The target is a PRC-barrel domain-containing protein from the TACK group: MARKISELYEMQVYTSDGQYLGITEDFVFDDVEGKLAALVVSTGRRGEKRTIPYDAVKACKDIYIVQV

The starting antibody Fv, with its heavy chain (HC) and light chain (LC) each numbered sequentially, is: VH: QVQLQQSGPRLVRPSQTLSLTCAISGDSVSRRGIIWSWIRQSPSRGLEWLGRTLYRSSWINDYAVSVKSRITVNPDTSRNQFTLQLNSVTPEDTALYYCARSPKPVKPGPADDFEYWGQGTLVTVSS VL: QSALTQPASVSGSPGQSITISCTGTSSDINPDGGFNWYQQHPDKAPKVLLYEDSKRESGVSSRFSGSKSGNTASLTISGLQAEDQADYHCSSATKNGQVVFGGGTKLTVL

In silico complex, binder last:
Amino acid sequence: MARKISELYEMQVYTSDGQYLGITEDFVFDDVEGKLAALVVSTGRRGEKRTIPYDAVKACKDIYIVQV
Amino acid sequence: QVQLQQSGPRLVRPSQTLSLTCAISGDSVSRRGIIWSWIRQSPSRGLEWLGRTLYRSSWINDYAVSVKSRITVNPDTSRNQFTLQLNSVTPEDTALYYCARSPKPVKPGPADDFEYWGQGTLVTVSS
Amino acid sequence: QSALTQPASVSGSPGQSITISCTGTSSDINPDGGFNWYQQHPDKAPKVLLYEDSKRESGVSSRFSGSKSGNTASLTISGLQAEDQADYHCSSATKNGQVVFGGGTKLTVL
């Protein structure tokens, strides 16, 4: 089911074992393959970030679940 | 470099509206999740948080309970600034007023921390 | 309606360590709110030193450290210097998300 990218900003991100990582800040789009390549997660209040390959995403409903 | 430049009148009569402006350089008032706040300081009450505005999918305002009925914080994207409007002032509103920026929260709970402050505007409320 | 309680003043001699306490009530303060610390020299705006209890703002000397135990946060300044003479403010959040400040502590370097 398709969702607008605007709906995916500011979503909480957890690991599959329940650790809170942060909130979605941005996405890396692969314009050759036409799909999301990575999730950019804000992990701290001073601009700390973590980029997670999109193939690590296990679920995306009200929150992101990633296996990292 | 982020800078916050304040302006506004220094003398306001009781019952009138206090209006102050905070002009932003090096950032955008509408940048997603960034928090723009007003804080005042007086000898009798110390530092006192008044309220904030922030943009996500829409503008969100939060105000201190003590002033909630009289305060408005307005962003202005075209001028890249935000204003404080405090109605029906009394001498108790005499204070040094600051604007400030806080980073967007990463998780719920932690208090806003004010990483950038304006220079301060001393406002006297008297007849 | 909540308050954070700080001592009105503390003093120390150059080279000593001093600690400033900040205590909130458990009924008013969000236990997940954390504590922020600000330094304010005369006629200047406050400047953040620490956020989220113990995280140092960029450019702040490692002589400044913070900790939290229960509802009490502590700011410790080691190797006290003359320029540390200033007012120090703690801040946290209420359970309703309101920002609150302590009454401030005047540090005198003797």
């Amino acid at each position: 089911m398709a969702r607008k990218i605007s709906e995916l900003y500011e979503m909480q991100v957890y690991t599959s074992d329940g650790q809170y990582l942060g909130i979605t800040e941005d996405f890396v789009f692969d314009d050759v393959e036409g799909k999301l390549a990575a999730l950019v997660v804000s992990t701290g209040r001073r601009g700390e970030k973590r980029t997670i390959p999109y193939d690590a995403v296990k679920a995306c409903k009200d929150i992101y679940i990633v296996q990292v | 470099q982020v800078q916050l430049q304040q302006s506004g009148p220094r003398l306001v009569r009781p019952s009138q509206t206090l209006s102050l402006t905070c002009a932003i350089s090096g950032d955008s008032v509408s940048r997603r999740g960034i928090i723009w706040s007003w804080i005042r300081q007086s000898p009798s009450r110390g530092l006192e948080w008044l309220g904030r505005t922030l943009y996500r999918s829409s503008w969100i305002n939060d105000y201190a309970v003590s002033v909630k009925s009289r305060i408005t914080v307005n962003p202005d994207t075209s001028r890249n600034q935000f204003t404080l409007q405090l109605n029906s002032v009394t001498p108790e509103d005499t204070a040094l007023y600051y604007c400030a920026r806080s980073p967007k929260p990463v998780k719920p709970g932690p208090a806003d921390d004010f990483e950038y402050w304006g220079q301060g505007t001393l406002v006297t409320v008297s007849s | 309606q909540s308050a954070l309680t700080q001592p009105a003043s503390v003093s120390g001699s150059p080279g000593q360590s001093i600690t400033i306490s900040c205590t909130g009530t458990s009924s008013d303060i969000n236990p997940d709110g954390g504590f922020n610390w600000y330094q304010q020299h005369p006629d200047k705006a406050p400047k953040v030193l620490l956020y989220e209890d113990s995280k140092r703002e960029s450019g702040v000397s490692s002589r400044f450290s913070g900790s939290k135990s229960g509802n009490t946060a502590s700011l410790t300044i080691s190797g006290l210097q003359a320029e540390d003479q200033a007012d120090y403010h703690c801040s946290s959040a209420t359970k309703n998300g309101q920002v609150v400040f302590g009454g401030g502590t005047k540090l005198t370097v003797l």

All structures and outcomes described here are computed predictions, and none has been tested by experiment.

## Variant 1

There is reason to expect that HC P105Q and V106E make binding neither stronger nor weaker than in the parent, the best design so far and here the starting Fv. Position 105 grazes target I23 with either side chain. HC E106 keeps the backbone hydrogen bond to target Y20 and the packing against T43 and G44, which may explain the tolerance, although packing on R45 is lost. The salt bridge to target E10 passes from HC K104 to HC R56. The parent is retained.

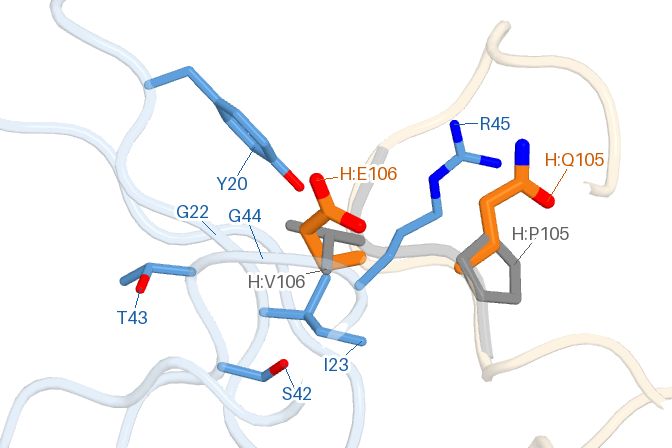
HC V106E and P105Q near target Y20, I23 and S42 to R45, with old side chains gray, new ones orange and target residues blue. Dashes in these pictures mark polar contacts in a single prediction; only those that persist from model to model count as bonds in the text.

## Variant 2

Carrying HC R32S, HC A111P and LC V99Y, the binder is predicted to bind worse than the parent. Serine 32 trades packing on target Y9 for a hydrogen bond to E10, while position 111 stays marginal and LC 99 makes no steady contact. HC R56 gains a salt bridge to target E10, but HC K104 loses its bridge to E25. The losses may outweigh the gains.

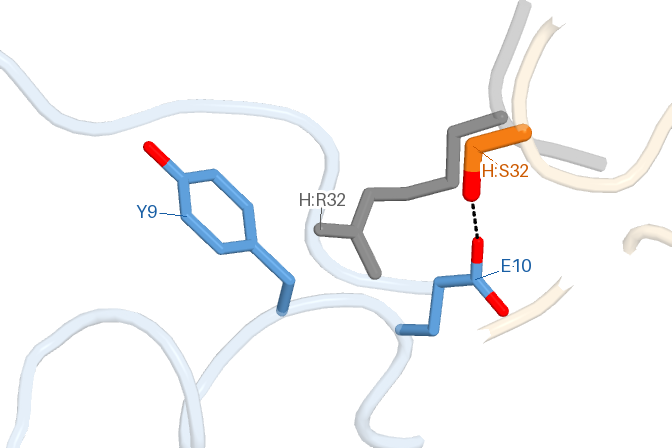
HC R32S beside target Y9 and E10.

## Variant 3

Engineered into the parent, HC R32T and D113N greatly loosen predicted binding. The variant cannot be placed on the target with confidence, so its contacts are unknown. In the parent, HC R32 rests on target Y9 and HC D113 pairs with target R45 and R46. Asparagine keeps the size of aspartate but not its charge, a plausible cost beside adjacent arginines.

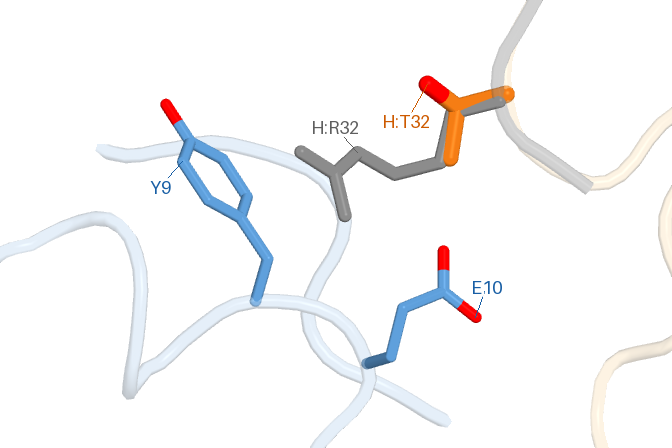
HC R32T, laid onto the parent's pose, with target Y9 and E10.

## Variant 4

With HC K104L, HC E115D and LC Y51E, the binder may well bind far less avidly, according to the prediction. No reliable pose emerges. Leucine cannot form the salt bridges that HC K104 makes with target E10 and E25. Around target R46, the acid at HC 115 is shortened and the packing ring of LC Y51 is removed. These effects cannot be separated.

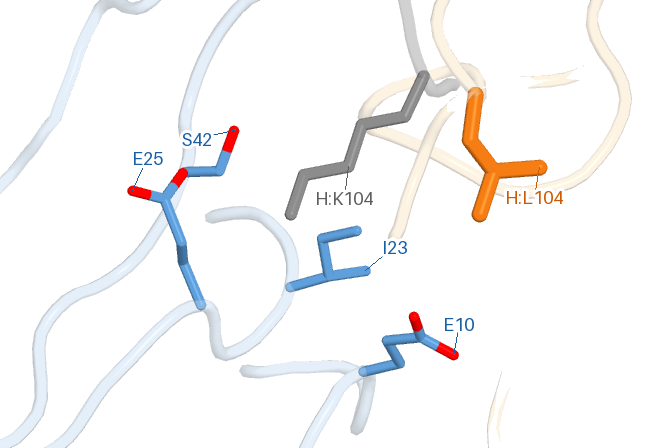
HC K104L with target E10, I23, E25 and S42.

## Variant 5

There is reason to expect that HC V106Y, HC K107L and LC Y51H make binding much weaker. The bound arrangement is uncertain. In the parent, HC V106 lies against target T43 to R45, HC K107 against Y20 and LC Y51 against R46. Tyrosine may be too bulky at 106, and histidine offers the target arginine a smaller ring.

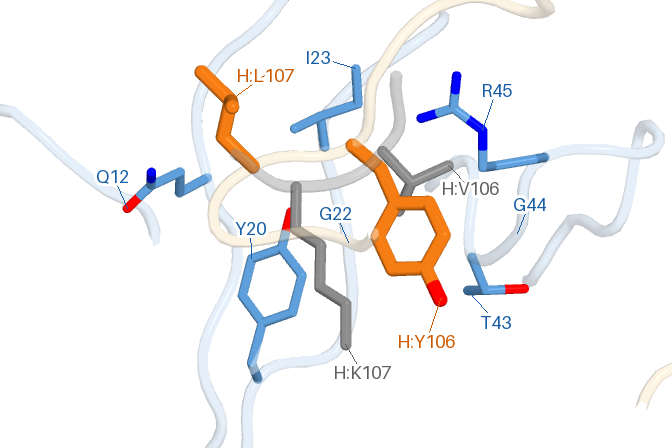
HC V106Y and K107L with target Y20, I23 and T43 to R45.

## Variant 6

Carrying HC R56N, P108L and D113W, the binder is predicted to bind far worse than the parent, and no dependable complex is obtained. In the parent, HC R56 lies against target E10 and HC P108 only brushes Q12. Tryptophan at 113 puts a large neutral ring in place of the acid pairing with target R45 and R46, which probably contributes.

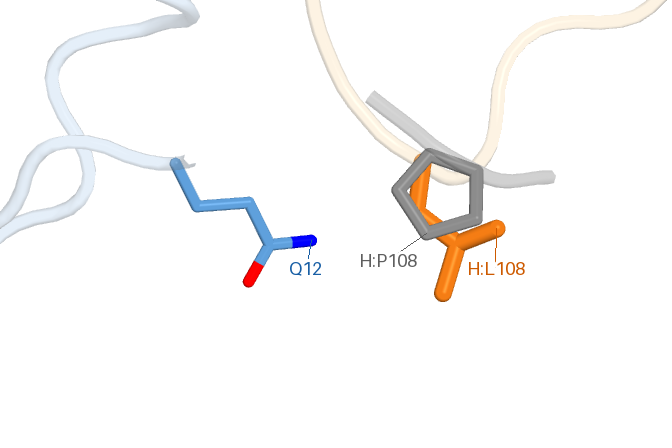
HC P108L, superposed on the parent's pose, near target Q12.

## Variant 7

Introduced into the parent, HC R32N, HC P103Y and LC Y51P sharply loosen modelled binding. The pose is unresolved. The replaced residues contact target Y9, R45 and R46, respectively, with HC P103 also hydrogen bonding to R45 through its backbone. Removing a proline from CDR-H3 and adding one to the LC framework could distort the surface that receives the arginines.

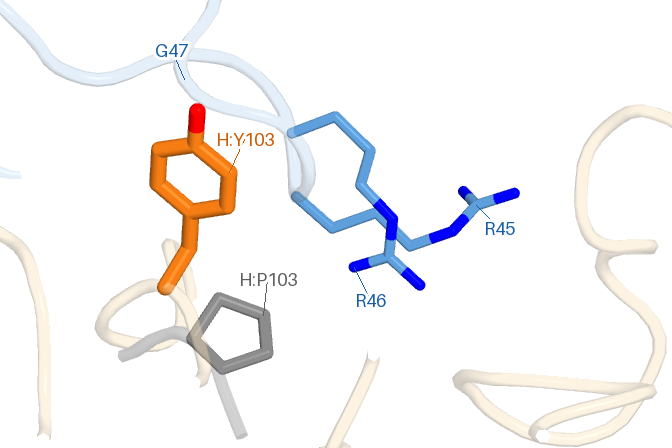
HC P103Y beside target R45, R46 and G47.

## Variant 8

With HC P103N, D112P and D113A, the binder is expected to bind much less avidly. The model settles on no trustworthy placement. HC D112 is peripheral in the parent, but replacing it along with D113 strips negative charge from the loop facing target R45 and R46. Relocating a proline may also reshape that loop.

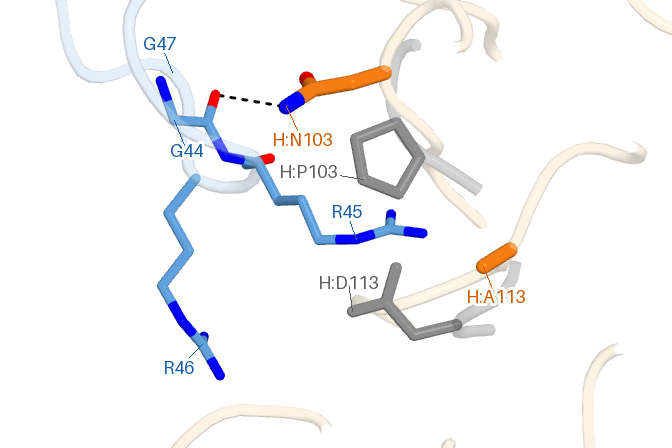
HC P103N and D113A with target G44 to G47.

## Variant 9

There is reason to expect that HC P108T, HC E115D and LC E57G make binding far weaker. New contacts cannot be assigned reliably. In the parent, HC P108 scarcely reaches target Q12, whereas both glutamates form salt bridges with target R46. Aspartate preserves the charge and glycine does not, so the loss of LC E57 is a reasonable but unproven explanation.

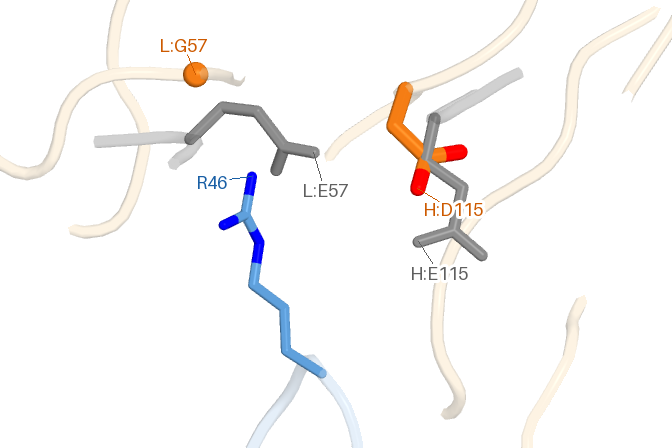
LC E57G and HC E115D around target R46.

## Variant 10

Carrying HC P108Y, A111Y and D112Y, the binder is computed to bind worse than the parent. HC Y108 packs against and hydrogen bonds to target Q12, HC Y111 leans on R45, and HC Y112 finds no stable partner. HC R32 and R56 replace K104 in bridging to target E10, and HC V106 reaches S42. These mostly added contacts do not explain the decline.

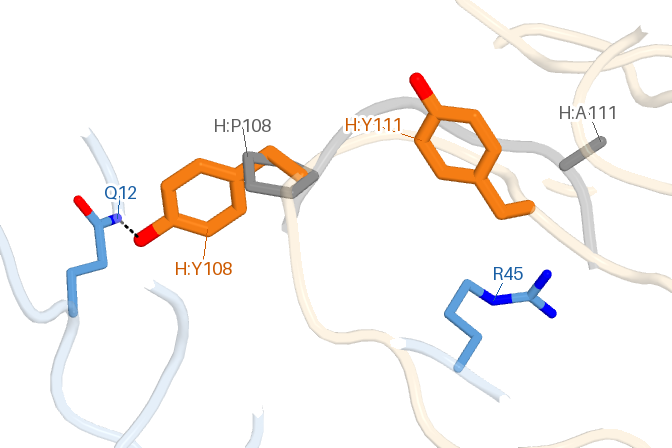
HC P108Y and A111Y with target Q12 and R45.

## Variant 11

Engineered into the parent, HC P103V, HC D112E and LC Y51T are predicted to loosen binding greatly. No well-defined complex results. The charge at 112 is conserved, so the likelier causes are the loss of the proline against target R45 and of the aromatic ring against R46, which small branched side chains may imitate poorly.

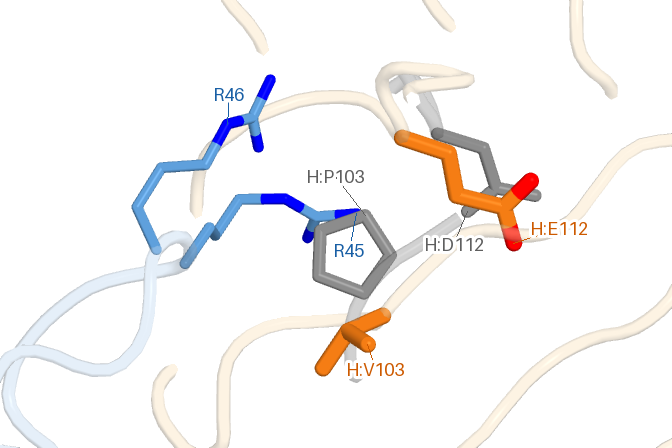
HC P103V and D112E, laid onto the parent's pose, with target R45 and R46.

## Variant 12

With HC P110E and LC E52G, the model suggests that the binder may well bind more avidly. Where proline only skims target R45, HC E110 packs against it and forms a salt bridge. LC 52 remains marginal, while HC V106 gains packing on target S42 and HC P108 on Q12. The new charge pair is a plausible cause, although it is not isolated from the LC change. This variant becomes the parent.

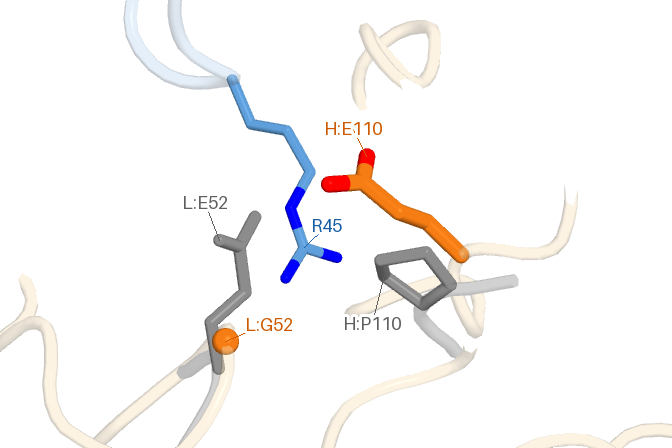
HC P110E and LC E52G near target R45.

## Variant 13

There is reason to expect that HC P103N, HC D113K and LC G52R make binding much weaker than in the new parent. The variant has no convincing pose. Lysine reverses the charge that pairs with target R45 and R46, and LC R52 adds another positive group nearby. Repulsion is likely, perhaps compounded by losing the proline that rests on R45.

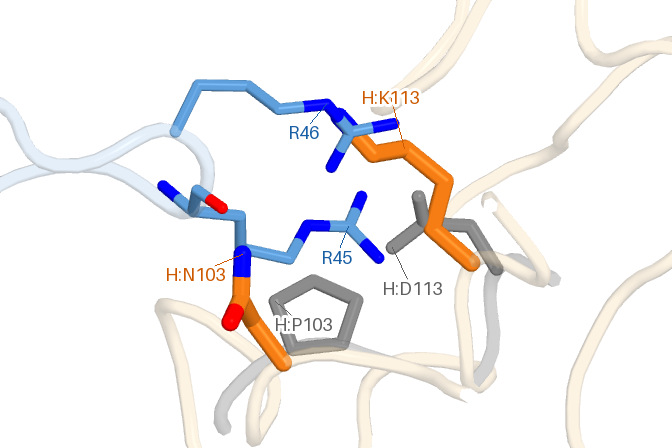
HC D113K and P103N, superposed on the parent's pose, with target R45 and R46.

## Variant 14

Carrying HC R32F, R56K and E115P, the binder is predicted to bind better than the parent. In that parent, HC R32 and R56 both form salt bridges with target E10. Now K56 keeps its bridge and F32 packs against E10 instead. HC P115 gives up the bridge to target R46, HC K104 loses that to E25, and HC V106 no longer packs on R45. The contacts do not account for the gain, but an acid at HC 115 appears dispensable here. All three substitutions are carried forward.

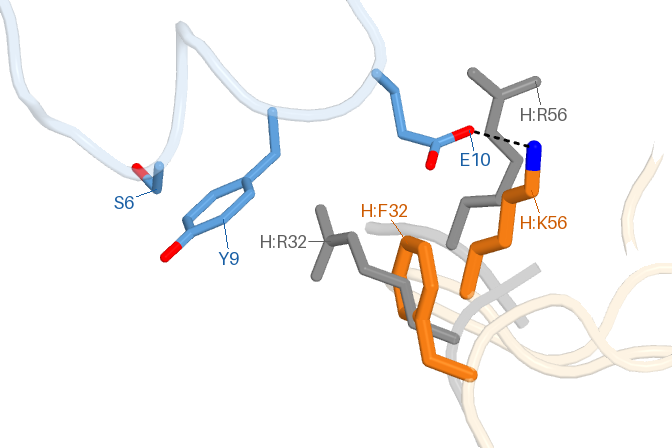
HC R32F and R56K with target S6, Y9 and E10.

## Variant 15

Built into the parent, HC L54R, E110P and D112E loosen predicted binding. Position 54 makes no lasting contact before or after, and position 112 stays at the edge of target R45. Restoring proline at 110 removes both packing and a salt bridge with R45, the most evident reason for the decline and one consistent with variant 12. The parent is unchanged.

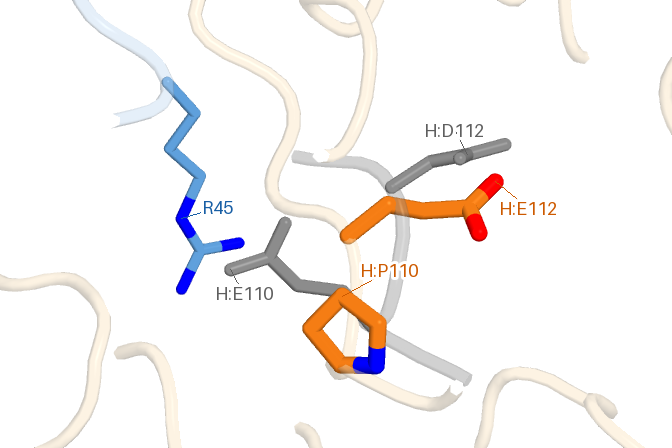
HC E110P and D112E beside target R45.

## Variant 16

With HC F32Y, K107R and D113S, the binder is expected to bind far less avidly. Its position on the target is uncertain. The first two substitutions are conservative changes to residues lying against target E10 and Y20. Serine at 113 removes the charge facing R45 and R46, and the similar fate of each earlier variant lacking this aspartate makes it the leading suspect.

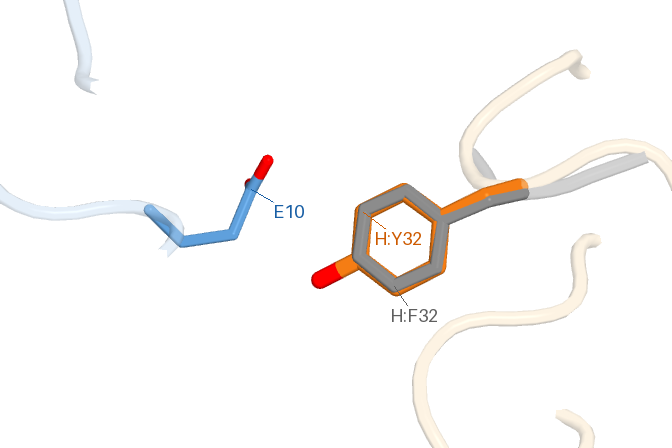
HC F32Y, laid onto the parent's pose, near target E10.

## Variant 17

There is reason to expect that HC F32R, G33M and L54R make binding stronger. HC R32 packs on target Y9, hydrogen bonds to the backbone of E25 and forms a salt bridge with D26. Where glycine has no steady contact, the flexible, nonpolar HC M33 lies across target E10, I23 and E25. HC R54 takes over the bridge to E10 from HC K56 and K104, which now pack against that residue. HC K104 also packs on target I23, while HC E110 loses its packing on R45.

Because L54R makes no steady contact in variant 15, its role seems to depend on the surrounding residues. Added packing and better charge matching may both contribute. This variant becomes the parent.

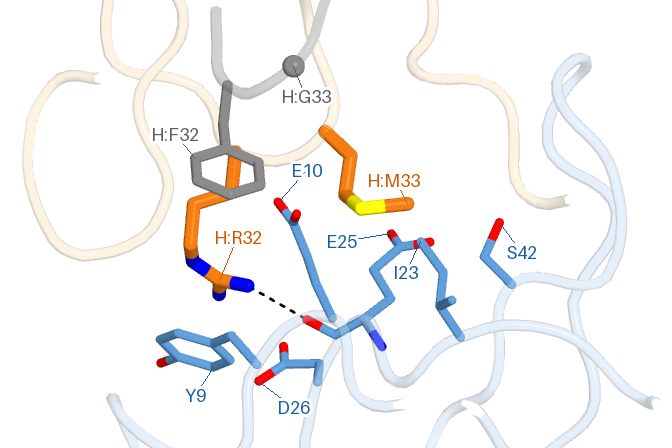
HC F32R and G33M with target Y9, E10, I23, E25 and D26.

## Variant 18

Carrying HC M33K, HC V106L and LC N36Y, the binder is predicted to bind far worse than the parent. HC K33 forms a salt bridge with target E25, but loses the packing on E10 and I23 and sits near the like charge of target K49. HC R32 loses its bonds to target E25 and D26, and HC K104 its packing on I23.

HC L106 keeps the valine's contacts and adds target R45, and LC Y36 retains the hydrogen bond to R45. HC E110 and P115 gain contacts with R45 and R46, respectively. The damage therefore probably centres on position 33, although that change is not tested alone. The parent is retained.

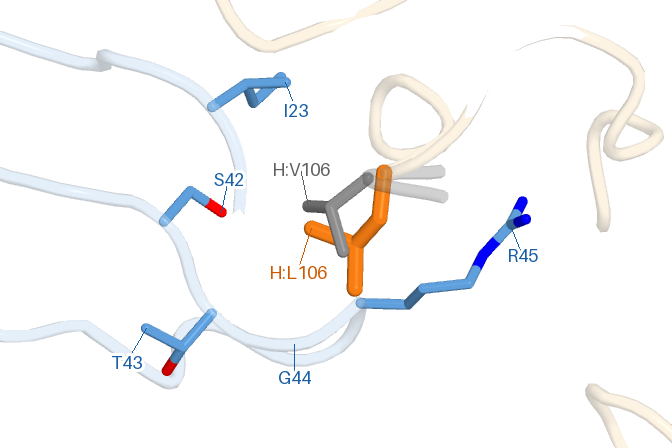
HC V106L with target I23 and S42 to R45.

## Final design and target preferences

Variant 17 is the best design overall, with a confidently modelled interface and far better predicted binding than the starting Fv. It carries HC G33M, L54R, R56K, P110E and E115P, together with LC E52G: VH: QVQLQQSGPRLVRPSQTLSLTCAISGDSVSRRMIIWSWIRQSPSRGLEWLGRTRYKSSWINDYAVSVKSRITVNPDTSRNQFTLQLNSVTPEDTALYYCARSPKPVKPGEADDFPYWGQGTLVTVSS VL: QSALTQPASVSGSPGQSITISCTGTSSDINPDGGFNWYQQHPDKAPKVLLYGDSKRESGVSSRFSGSKSGNTASLTISGLQAEDQADYHCSSATKNGQVVFGGGTKLTVL

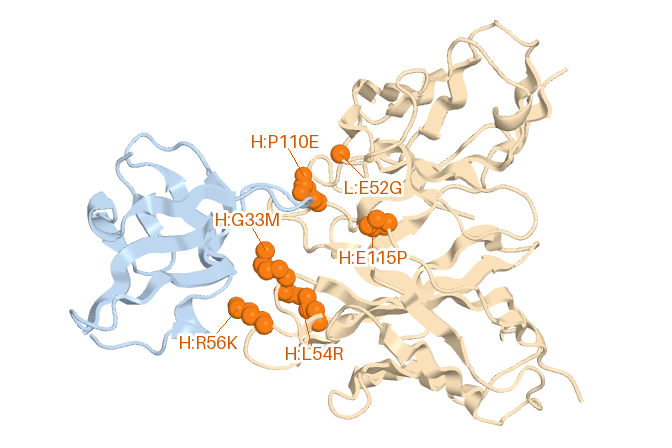
The final complex, with the target pale blue, the binder pale orange and side chains that differ from the start as orange spheres.

The predictions favor a binder that matches two oppositely charged patches, although each positional preference is inferred from combined substitutions. At target R45 and R46, they favor acids at HC 113 and LC 57, tyrosine at LC 51, proline at HC 103 and a hydrogen-bonding side chain at LC 36. Glutamate also appears preferable to proline at HC 110, although its salt bridge is not a steady feature of the final complex.

Around target Y9, E10, I23, E25 and D26, they favor long basic side chains at HC 32, 54, 56 and 104, with nonpolar methionine at HC 33. HC 106 supplies a backbone hydrogen bond to target Y20 and packs along S42 to G44, where a side chain of modest size suffices.

The predictions disfavor replacing HC D113 or LC Y51, as every variant that does so is modelled to bind far worse. They also argue against positive charge facing the target arginines, lysine at HC 33, and loading the margins of CDR-H3 with tyrosines, even where these add contacts.